# Designing a minibinder against an SH3b domain-containing protein

Target, an SH3b domain-containing protein: MPTLQDKYAELIAAASAGGTTNLQVRTQDNVLYIDGVVPTGETKDQLWNIYDKIDPDFRSADLVLNLDVSPAAPSTKFKVTTESSNLNIRKGPGTDQPIIGKAAHHSEVTLLSRYNSEWALIRSANNEEGYCSLKYLTAI

Starting minibinder: QKEKKIIRILIFIFLNLYFNPSFKIPISYKEYKSLKEEAKEGEEGMTAEEVKLVKQLFMDFEKYFRREREKELQ

A model of the two together, with the target as the first chain:
């Protein structure tokens, strides 16, 4: 009979190839446990999409996928460098994502993690957490 | 006692999701991440069965939040 590691082989391979650090794969009591730290939020989403492909609607109880996105270095700060407007904070990474707040022009935001080269998860001066375009953020 | 409180909160939410398909989890994804970190810090005070239950419940929360995200994109 195929093992759980055989069933999820594509996912395990993608996690390794995607730069997952501290990757741990083990089976206990007929449940596969995959733990690790991925470099970006985009990588996490790609791995969850592979899982969805293997187990549509996530109906199996045979996988625990615990992937954390690598946090930015502590105290990584960015300044909002929009020309004059406040920067949109969005629920997800993309201009098609709902706006959930604003980061004030010239304010500091804390970088929490990167989603990809264009988007990052930030925390505003008002303690709002969401995604902002990196185009309008300058490291300080 | 923190470990027991975390487990009780998680079980309450899971039971409501299981028995009420309209139930919305009353915490944000940010608050869920904080609970997850608290559970990792308290893992020493849990039995192996409690740790297994907590990990399975976090898997259910992750699935829930991903489905909610998909609904918002439609």
């Amino acid at each position: 009979m195929p093992t759980l590691q055989d069933k999820y082989a594509e996912l395990i391979a993608a996690a390794s190839a995607g730069g997952t650090t501290n990757l741990q794969v083990r089976t206990q009591d007929n449940v596969l446990y995959i733990d690790g730290v991925v470099p970006t939020g985009e990588t996490k989403d790609q791995l969850w999409n592979i899982y969805d492909k293997i187990d549509p609607d996530f109906r199996s109880a045979d996988l625990v996928l615990n992937l954390d996105v690598s946090p930015a270095a502590p105290s990584t700060k960015f300044k909002v460098t929009t020309e004059s407007s406040n920067l949109n904070i969005r629920k997800g990474p993309g201009t098609d994502q709902p706006i959930i707040g604003k980061a004030a022009h010239h304010s500091e935001v804390t970088l929490l993690s990167r989603y990809n080269s264009e988007w990052a998860l930030i925390r505003s001066a008002n303690n709002e957490e969401g995604y902002c375009s990196l185009k309008y953020l300058t490291a300080i | 006692q923190k470990e027991k409180k975390i487990i009780r909160i998680l079980i309450f939410i899971f039971l409501n999701l299981y028995f009420n398909p309209s139930f919305k989890i009353p915490i944000s994804y940010k608050e869920y991440k904080s609970l997850k970190e608290e559970a990792k810090e308290g893992e020493e005070g849990m039995t192996a069965e409690e740790v297994k239950l907590v990990k399975q419940l976090f898997m259910d929360f992750e699935k829930y939040f991903r489905r909610e995200r998909e609904k918002e994109l439609q």

Every structure and binding outcome here comes from computation, and none from experiment.

## The middle and ends of binder helix 3

The substitution p.Met59Phe is predicted to favor binding strongly. In the binder's helix 3, Met59 lies against target Trp48, Tyr51, Val64 and Leu65. Phenylalanine keeps these neighbors and also reaches target Leu63, so its broad, rigid ring probably fills this hydrophobic patch better. Elsewhere, binder Arg67 gains salt bridges to target Asp52 and Asp57, and a hydrogen bond to target Asn66 passes from binder Lys36 to the backbone of binder Lys55. This becomes the working design.

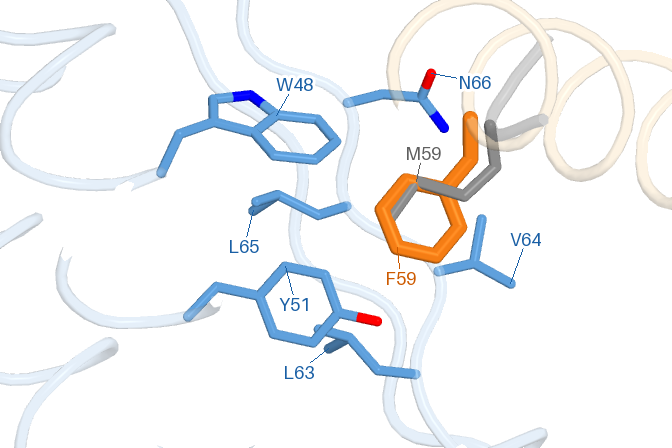
The p.Met59Phe site with target Trp48, Tyr51, Leu63, Val64, Leu65 and Asn66, showing the old side chain in gray, the new one in orange and target residues in blue. Dashes in these pictures mark polar contacts in a single prediction; the text follows the consensus of the predictions, so the two can differ.

Engineered into the working design, p.Lys52Glu greatly loosens predicted binding. Binder Lys52, in helix 3, forms a salt bridge with target Asp29. Reversing the charge would set two acids side by side, a plausible cause, although the variant has no dependable docking to inspect. Lys52 stays.

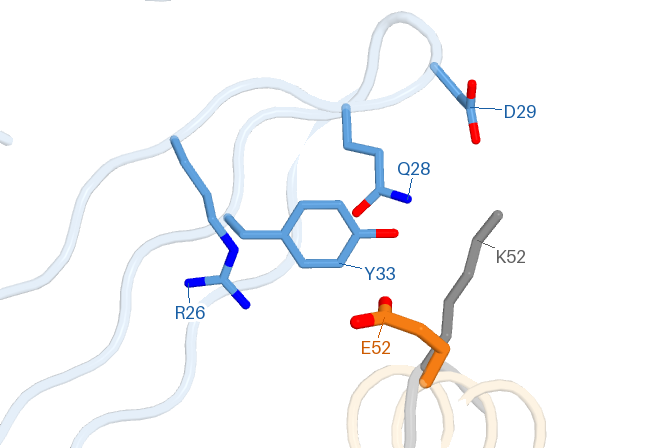
The p.Lys52Glu variant laid onto the earlier pose, with target Arg26, Gln28, Asp29 and Tyr33.

The substitution p.Leu73Asn is likely a wash for predicted binding. At the end of binder helix 3, leucine and asparagine alike only graze target Gln97, which may explain why polarity matters little here. The working design is unchanged.

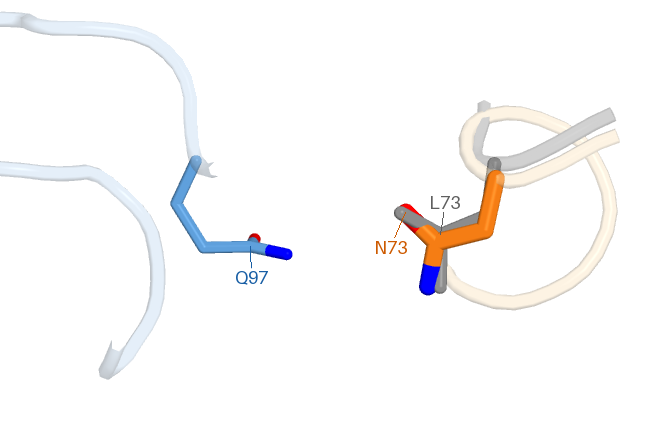
The p.Leu73Asn site with target Gln97.

Together, p.Phe58Tyr and p.Phe59Leu are predicted to disfavor binding strongly. Binder Phe58 just brushes target Asn66, whereas Phe59 is settled among the target's hydrophobic side chains. The variant cannot be placed reliably. Losing the ring at 59 is the natural suspect, given methionine's poorer showing there, but this design does not separate the substitutions. Neither is kept.

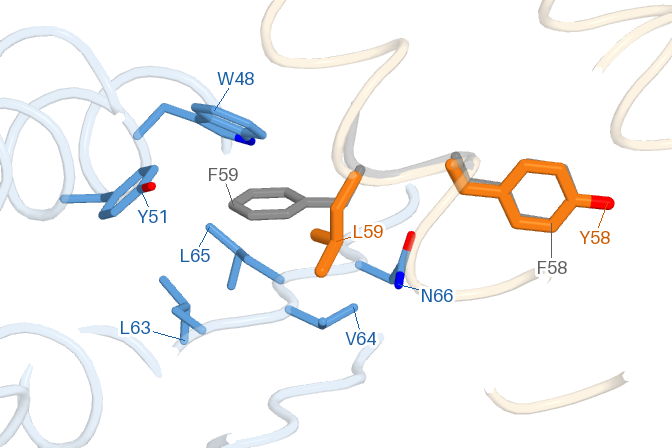
The p.Phe59Leu and p.Phe58Tyr variant laid onto the earlier pose, with target Trp48, Tyr51, Leu63, Val64, Leu65 and Asn66.

## Binder helix 2 and the flanks of helix 3

Introducing p.Lys33Leu loosens modelled binding. Binder Lys33, in helix 2, pairs with target Glu129, while the uncharged leucine makes only glancing contact with target Lys44. Binder Arg67 also loses its hold on target Asp52 and Asp57, so the cost may reflect both the local salt bridge and a wider adjustment. Lys33 is retained.

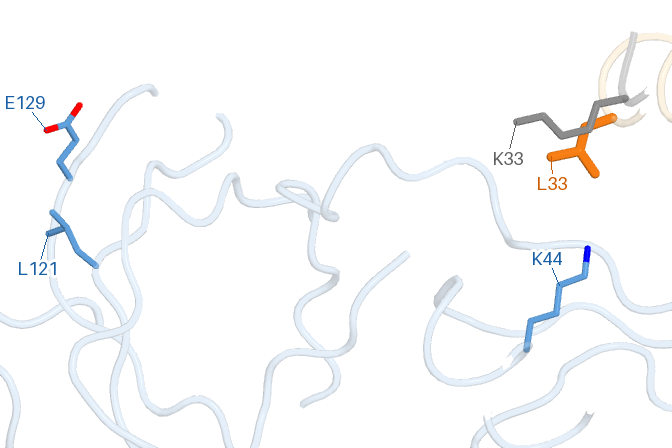
The p.Lys33Leu site with target Lys44, Leu121 and Glu129.

The pair p.Lys36Asn and p.Lys52Tyr is likely a major setback for predicted binding. The binder's lysines formed salt bridges with target Asp68 and Asp29, respectively. Now the binder docks differently: Asn36 finds no lasting partner, and Tyr52 lies against target Trp48, Tyr51 and Phe58, part of the surface that binder Phe59 and Lys63 had covered. The lysines may help hold the original alignment. Both substitutions are dropped.

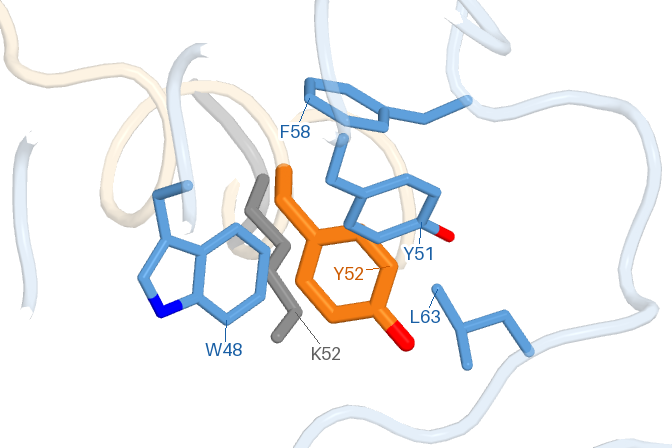
The p.Lys52Tyr site, with the old binder laid onto the new pose, beside target Trp48, Tyr51, Phe58 and Leu63.

Combining p.Arg67Trp and p.Leu73Arg has a neutral influence on predicted binding. Binder Arg67, in helix 3, formed salt bridges with target Asp52 and Asp57 and leaned on target Phe58; tryptophan makes no persistent contact. However, binder Arg73 now pairs with target Asp96, binder Glu68 pairs with target Lys91, and binder Arg66 hydrogen-bonds to target Asn49. Gains and losses may cancel. The working design stays as it is.

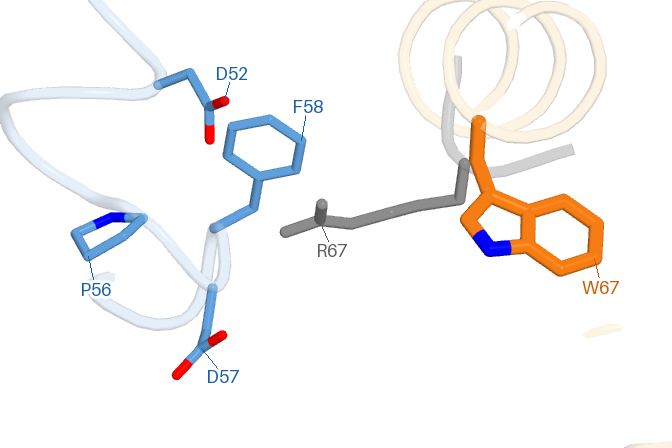
The p.Arg67Trp site with target Asp52, Pro56, Asp57 and Phe58.

In the working design, p.Gln56Glu sharply loosens computed binding, leaving no trustworthy arrangement of the complex. Binder Gln56, in helix 3, only skims target Val64, too light a contact to explain the result. One possibility is that a negative charge is costly beside a hydrophobic patch on a target rich in aspartates. Gln56 stays.

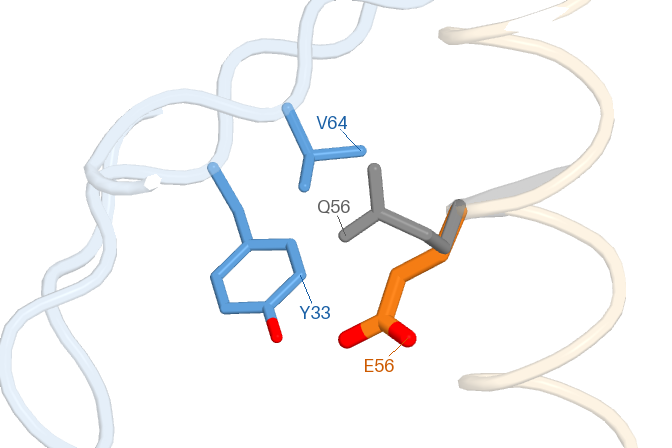
The p.Gln56Glu variant laid onto the earlier pose, with target Tyr33 and Val64.

The substitution p.Ser34Lys likely makes no difference to predicted binding. Neither side chain at this position in binder helix 2 engages the target consistently, so the added charge apparently has nothing to pair with. It is not adopted.

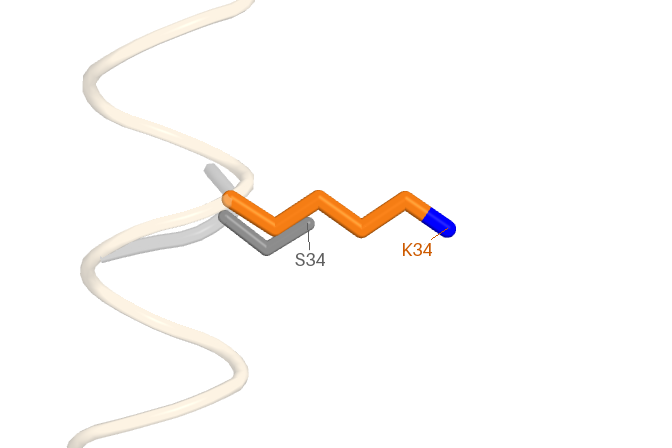
The p.Ser34Lys site, with no target residue near enough to draw.

Made together, p.Tyr29Thr and p.Arg67Ala strongly disfavor binding in the model. Binder Tyr29, in helix 2, lightly touches target Lys44, and alanine cannot replace Arg67's salt bridges to target Asp52 and Asp57. No reliable docking emerges. The design containing Trp67 lost those bridges without an overall cost, so their removal may not be the whole explanation. Neither substitution goes forward.

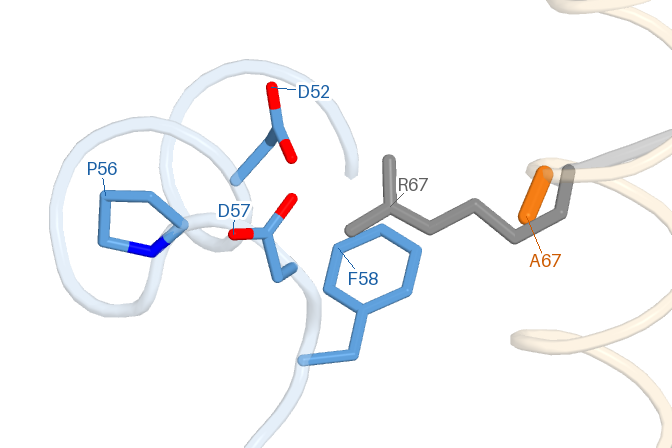
The p.Arg67Ala site laid onto the earlier pose, with target Asp52, Pro56, Asp57 and Phe58.

Built into the working design, p.Tyr29Asp and p.Lys30Leu greatly weaken predicted binding, and the binder's placement becomes uncertain. Tyr29 gives up its ring near target Lys44, and binder Lys30, which rested against target Glu129, becomes a hydrophobe beside an acid. Both designs that replace Tyr29 fare badly, hinting that it matters more than its slight contact suggests, but each carries another substitution. Both original residues remain.

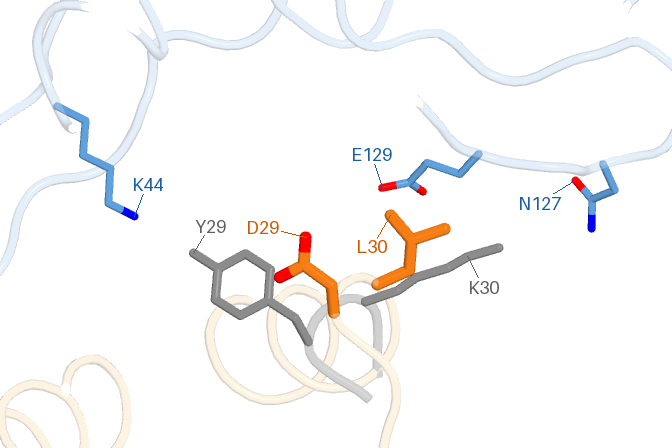
The p.Lys30Leu and p.Tyr29Asp variant laid onto the earlier pose, with target Lys44, Asn127 and Glu129.

## Binder helix 3 along the target's aromatic and acidic residues

The pair p.Lys63Met and p.Arg69His is likely a large setback for modelled binding. Binder Lys63 lies along target Trp48 and Phe58, and binder Arg69 forms a salt bridge with target Asp45. Methionine offers a flexible chain without the charge, while histidine is shorter than arginine and mostly neutral. Either loss could matter, and the variant yields no credible complex to tell them apart. The pair is discarded.

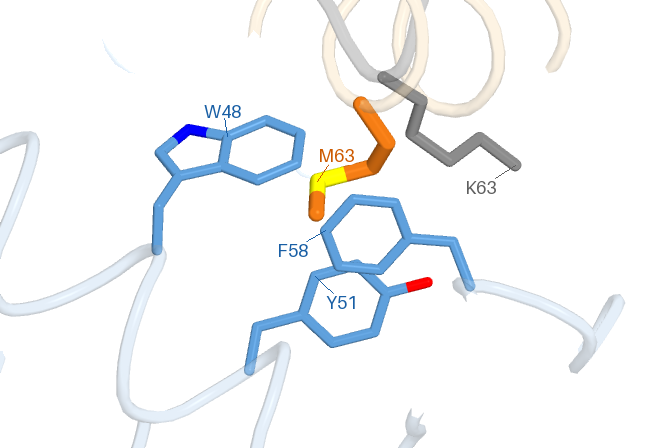
The p.Lys63Met site laid onto the earlier pose, with target Trp48, Tyr51 and Phe58.

The substitution p.Lys52Ile is predicted to disfavor binding heavily, again without a dependable docking. Isoleucine cannot pair with target Asp29, but it brings no repelling charge either. Taken with the glutamate and tyrosine variants, this suggests that binder position 52 needs lysine's long, positively charged side chain. Lys52 is kept.

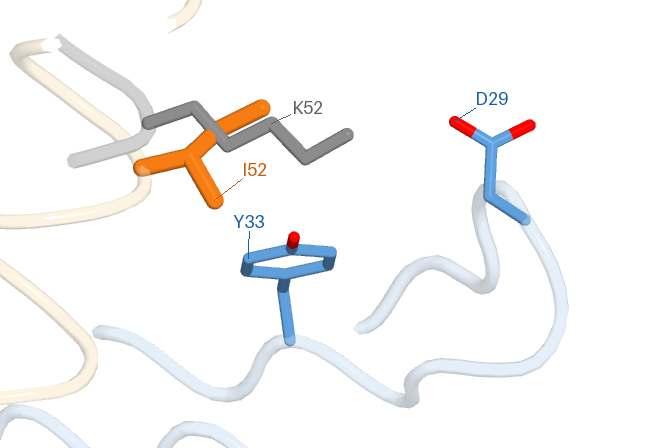
The p.Lys52Ile variant laid onto the earlier pose, with target Asp29 and Tyr33.

Engineering in p.Lys63Trp and p.Arg67Phe greatly loosens expected binding. Rings might seem suited to target Trp48 and Phe58, where binder Lys63 lies, but the variant finds no convincing fit. Tryptophan may be too bulky there, and the pair also removes positive charge near target Asp52 and Asp57, Arg67's partners. Neither is carried forward.

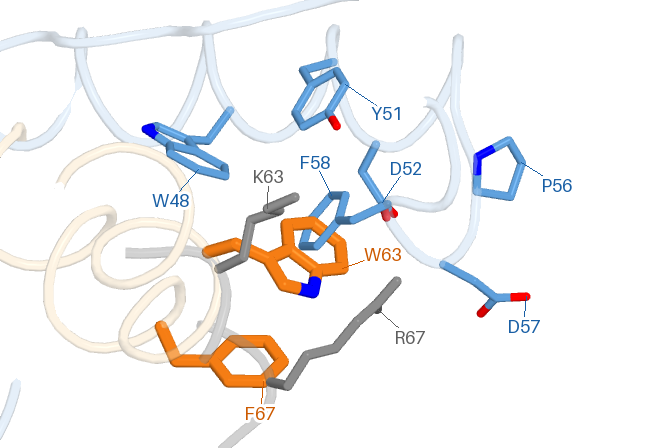
The p.Arg67Phe and p.Lys63Trp variant laid onto the earlier pose, with target Tyr51, Trp48, Asp52, Pro56, Asp57 and Phe58.

On its own, p.Arg67His is likely a setback for predicted binding. Histidine fails to maintain the binder arginine's contacts with target Asp52, Asp57 and Phe58. This single substitution suggests that arginine's reach and charge do contribute, and that the neutral design containing Trp67 may have been compensated by Arg73. Arg67 stays.

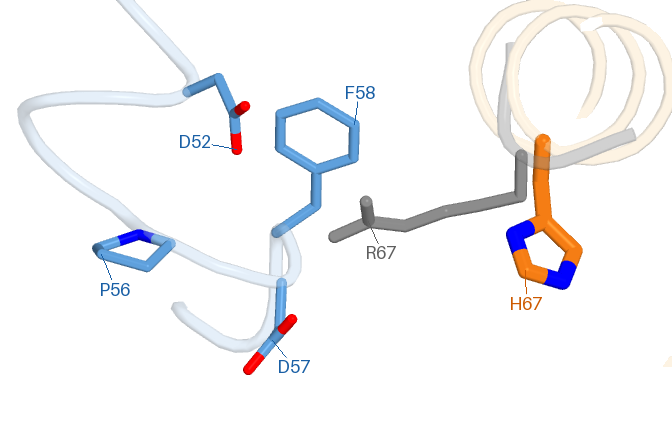
The p.Arg67His site with target Asp52, Pro56, Asp57 and Phe58.

Together, p.Phe58Tyr and p.Leu73Asn are predicted to favor binding. The binder's new side chains, like the old, only graze target Asn66 and Gln97, respectively. Binder Arg66 settles against target Phe58 and no longer sits close to the like-charged target Lys44, while binder Arg67 loses its bridge to target Asp57. These contacts do not clearly explain the gain. Because p.Leu73Asn alone was neutral, Tyr58 probably contributes, by itself or in combination, which also points to Leu59 as the problem in the earlier Tyr58 design. Both substitutions enter the working design.

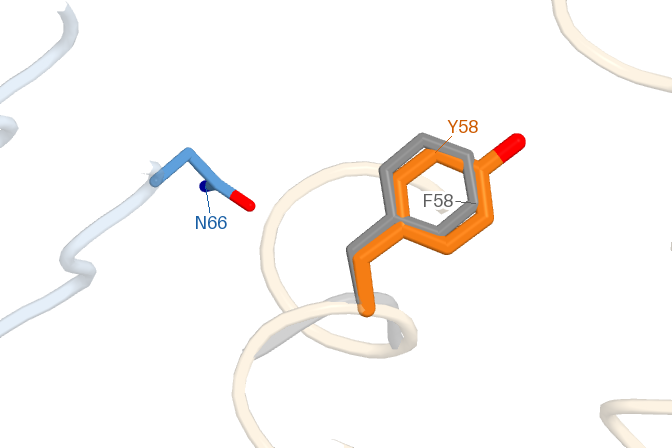
The p.Phe58Tyr site with target Asn66.

Added to this working design, p.Glu62Leu and p.Arg66Lys sharply loosen predicted binding. Binder Glu62 pairs with target Lys44, binder Arg66 pairs with target Asp45, and both rest on target Trp48. Leucine removes the negative charge, while lysine keeps the positive one but lacks arginine's flat end for lying against rings. With no reliable model of the complex, the loss cannot be assigned to either. Both are set aside.

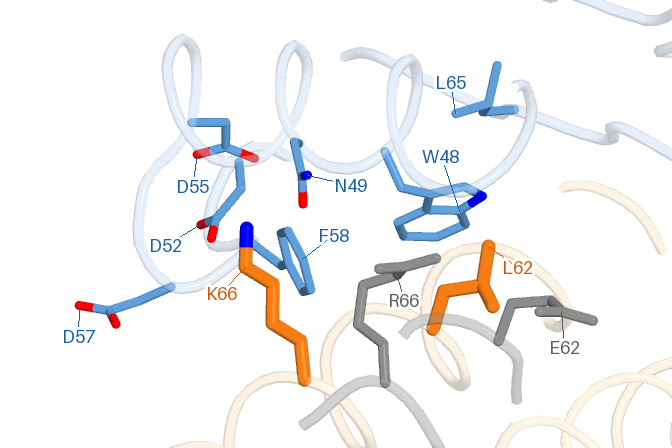
The p.Arg66Lys and p.Glu62Leu variant laid onto the earlier pose, with target Trp48, Asn49, Asp52, Asp55, Asp57, Phe58 and Leu65.

The pair p.Asp60Glu and p.Arg66Tyr is likely an improvement in predicted binding. Binder position 60 has no stable target partner before or after. Tyr66 gives up the salt bridge to target Asp45, but stays against target Trp48 and Phe58 and hydrogen-bonds to target Asn49 and Asp52. A ring with a hydroxyl plausibly suits this mixed aromatic and polar surface, though the substitution is not tested alone. Binder Gln56 and Lys63 also close onto target Val64 and Tyr51, respectively. The gain comes even as binder Lys33 trades its bridge to target Glu129 for a place near the like-charged target Lys44. Both substitutions are kept.

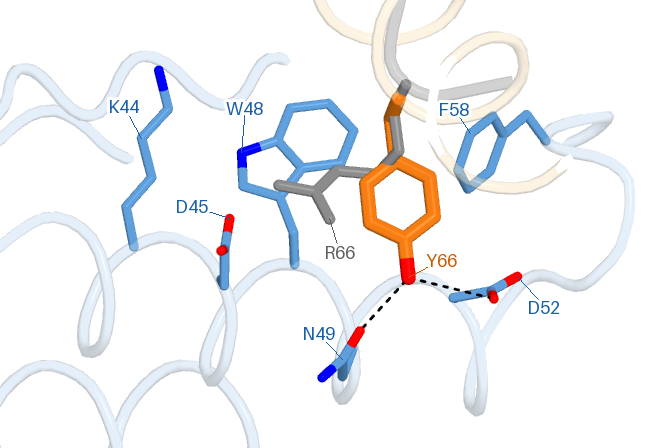
The p.Arg66Tyr site with target Lys44, Asp45, Trp48, Asn49, Asp52 and Phe58.

## The whole interface

The best design carries p.Phe58Tyr, p.Met59Phe, p.Asp60Glu, p.Arg66Tyr and p.Leu73Asn. It is predicted to bind far better than the starting minibinder, with a confidently modelled interface.

Its sequence: QKEKKIIRILIFIFLNLYFNPSFKIPISYKEYKSLKEEAKEGEEGMTAEEVKLVKQLYFEFEKYFYREREKENQ

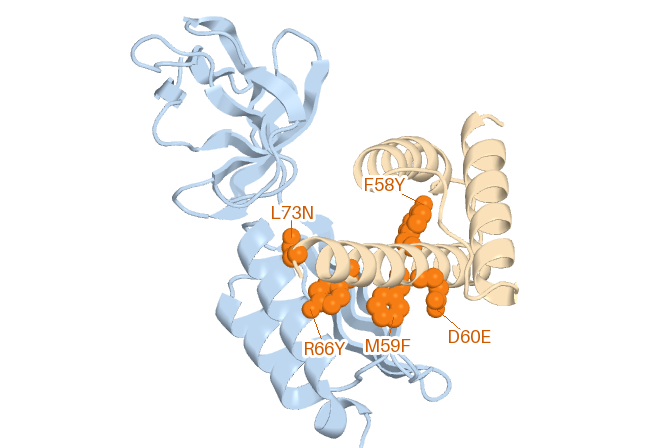
The whole final complex, with the target in pale blue, the binder in pale orange and side chains that differ from the start as orange spheres.

The predictions favor a binder helix laid across the target's hydrophobic patch of Trp48, Tyr51, Leu63, Val64 and Leu65. Phenylalanine at binder position 59 is the best-supported choice there. Binder Glu62, Lys63 and Tyr66 extend the cover over target Trp48, with Tyr66 also supplying hydrogen bonds. Tyrosine appears helpful at binder position 58, for unclear reasons.

Around this core, the models favor complementary charges: binder Lys36 and Lys40 with target Asp68, binder Lys55 with target Asp35, binder Arg67 with target Asp52, binder Arg69 with target Asp45, and binder Glu62 and Glu72 with target Lys44 and Lys91. Lysine is also preferred at binder positions 33 and 52, although their original salt bridges are absent from the final model, where Lys52 rests on target Tyr33. Binder Tyr29, which ends up hydrogen-bonded to target Lys44, seems worth retaining. Binder positions 34 and 73 appear tolerant.

The predictions argue against an acid at binder position 52 or 56, a hydrophobic replacement for Lys33 or Lys52, and histidine at 67. On the weaker evidence of paired substitutions, they also discourage shrinking Phe59 to leucine or replacing Glu62 or Lys63 with nonpolar side chains.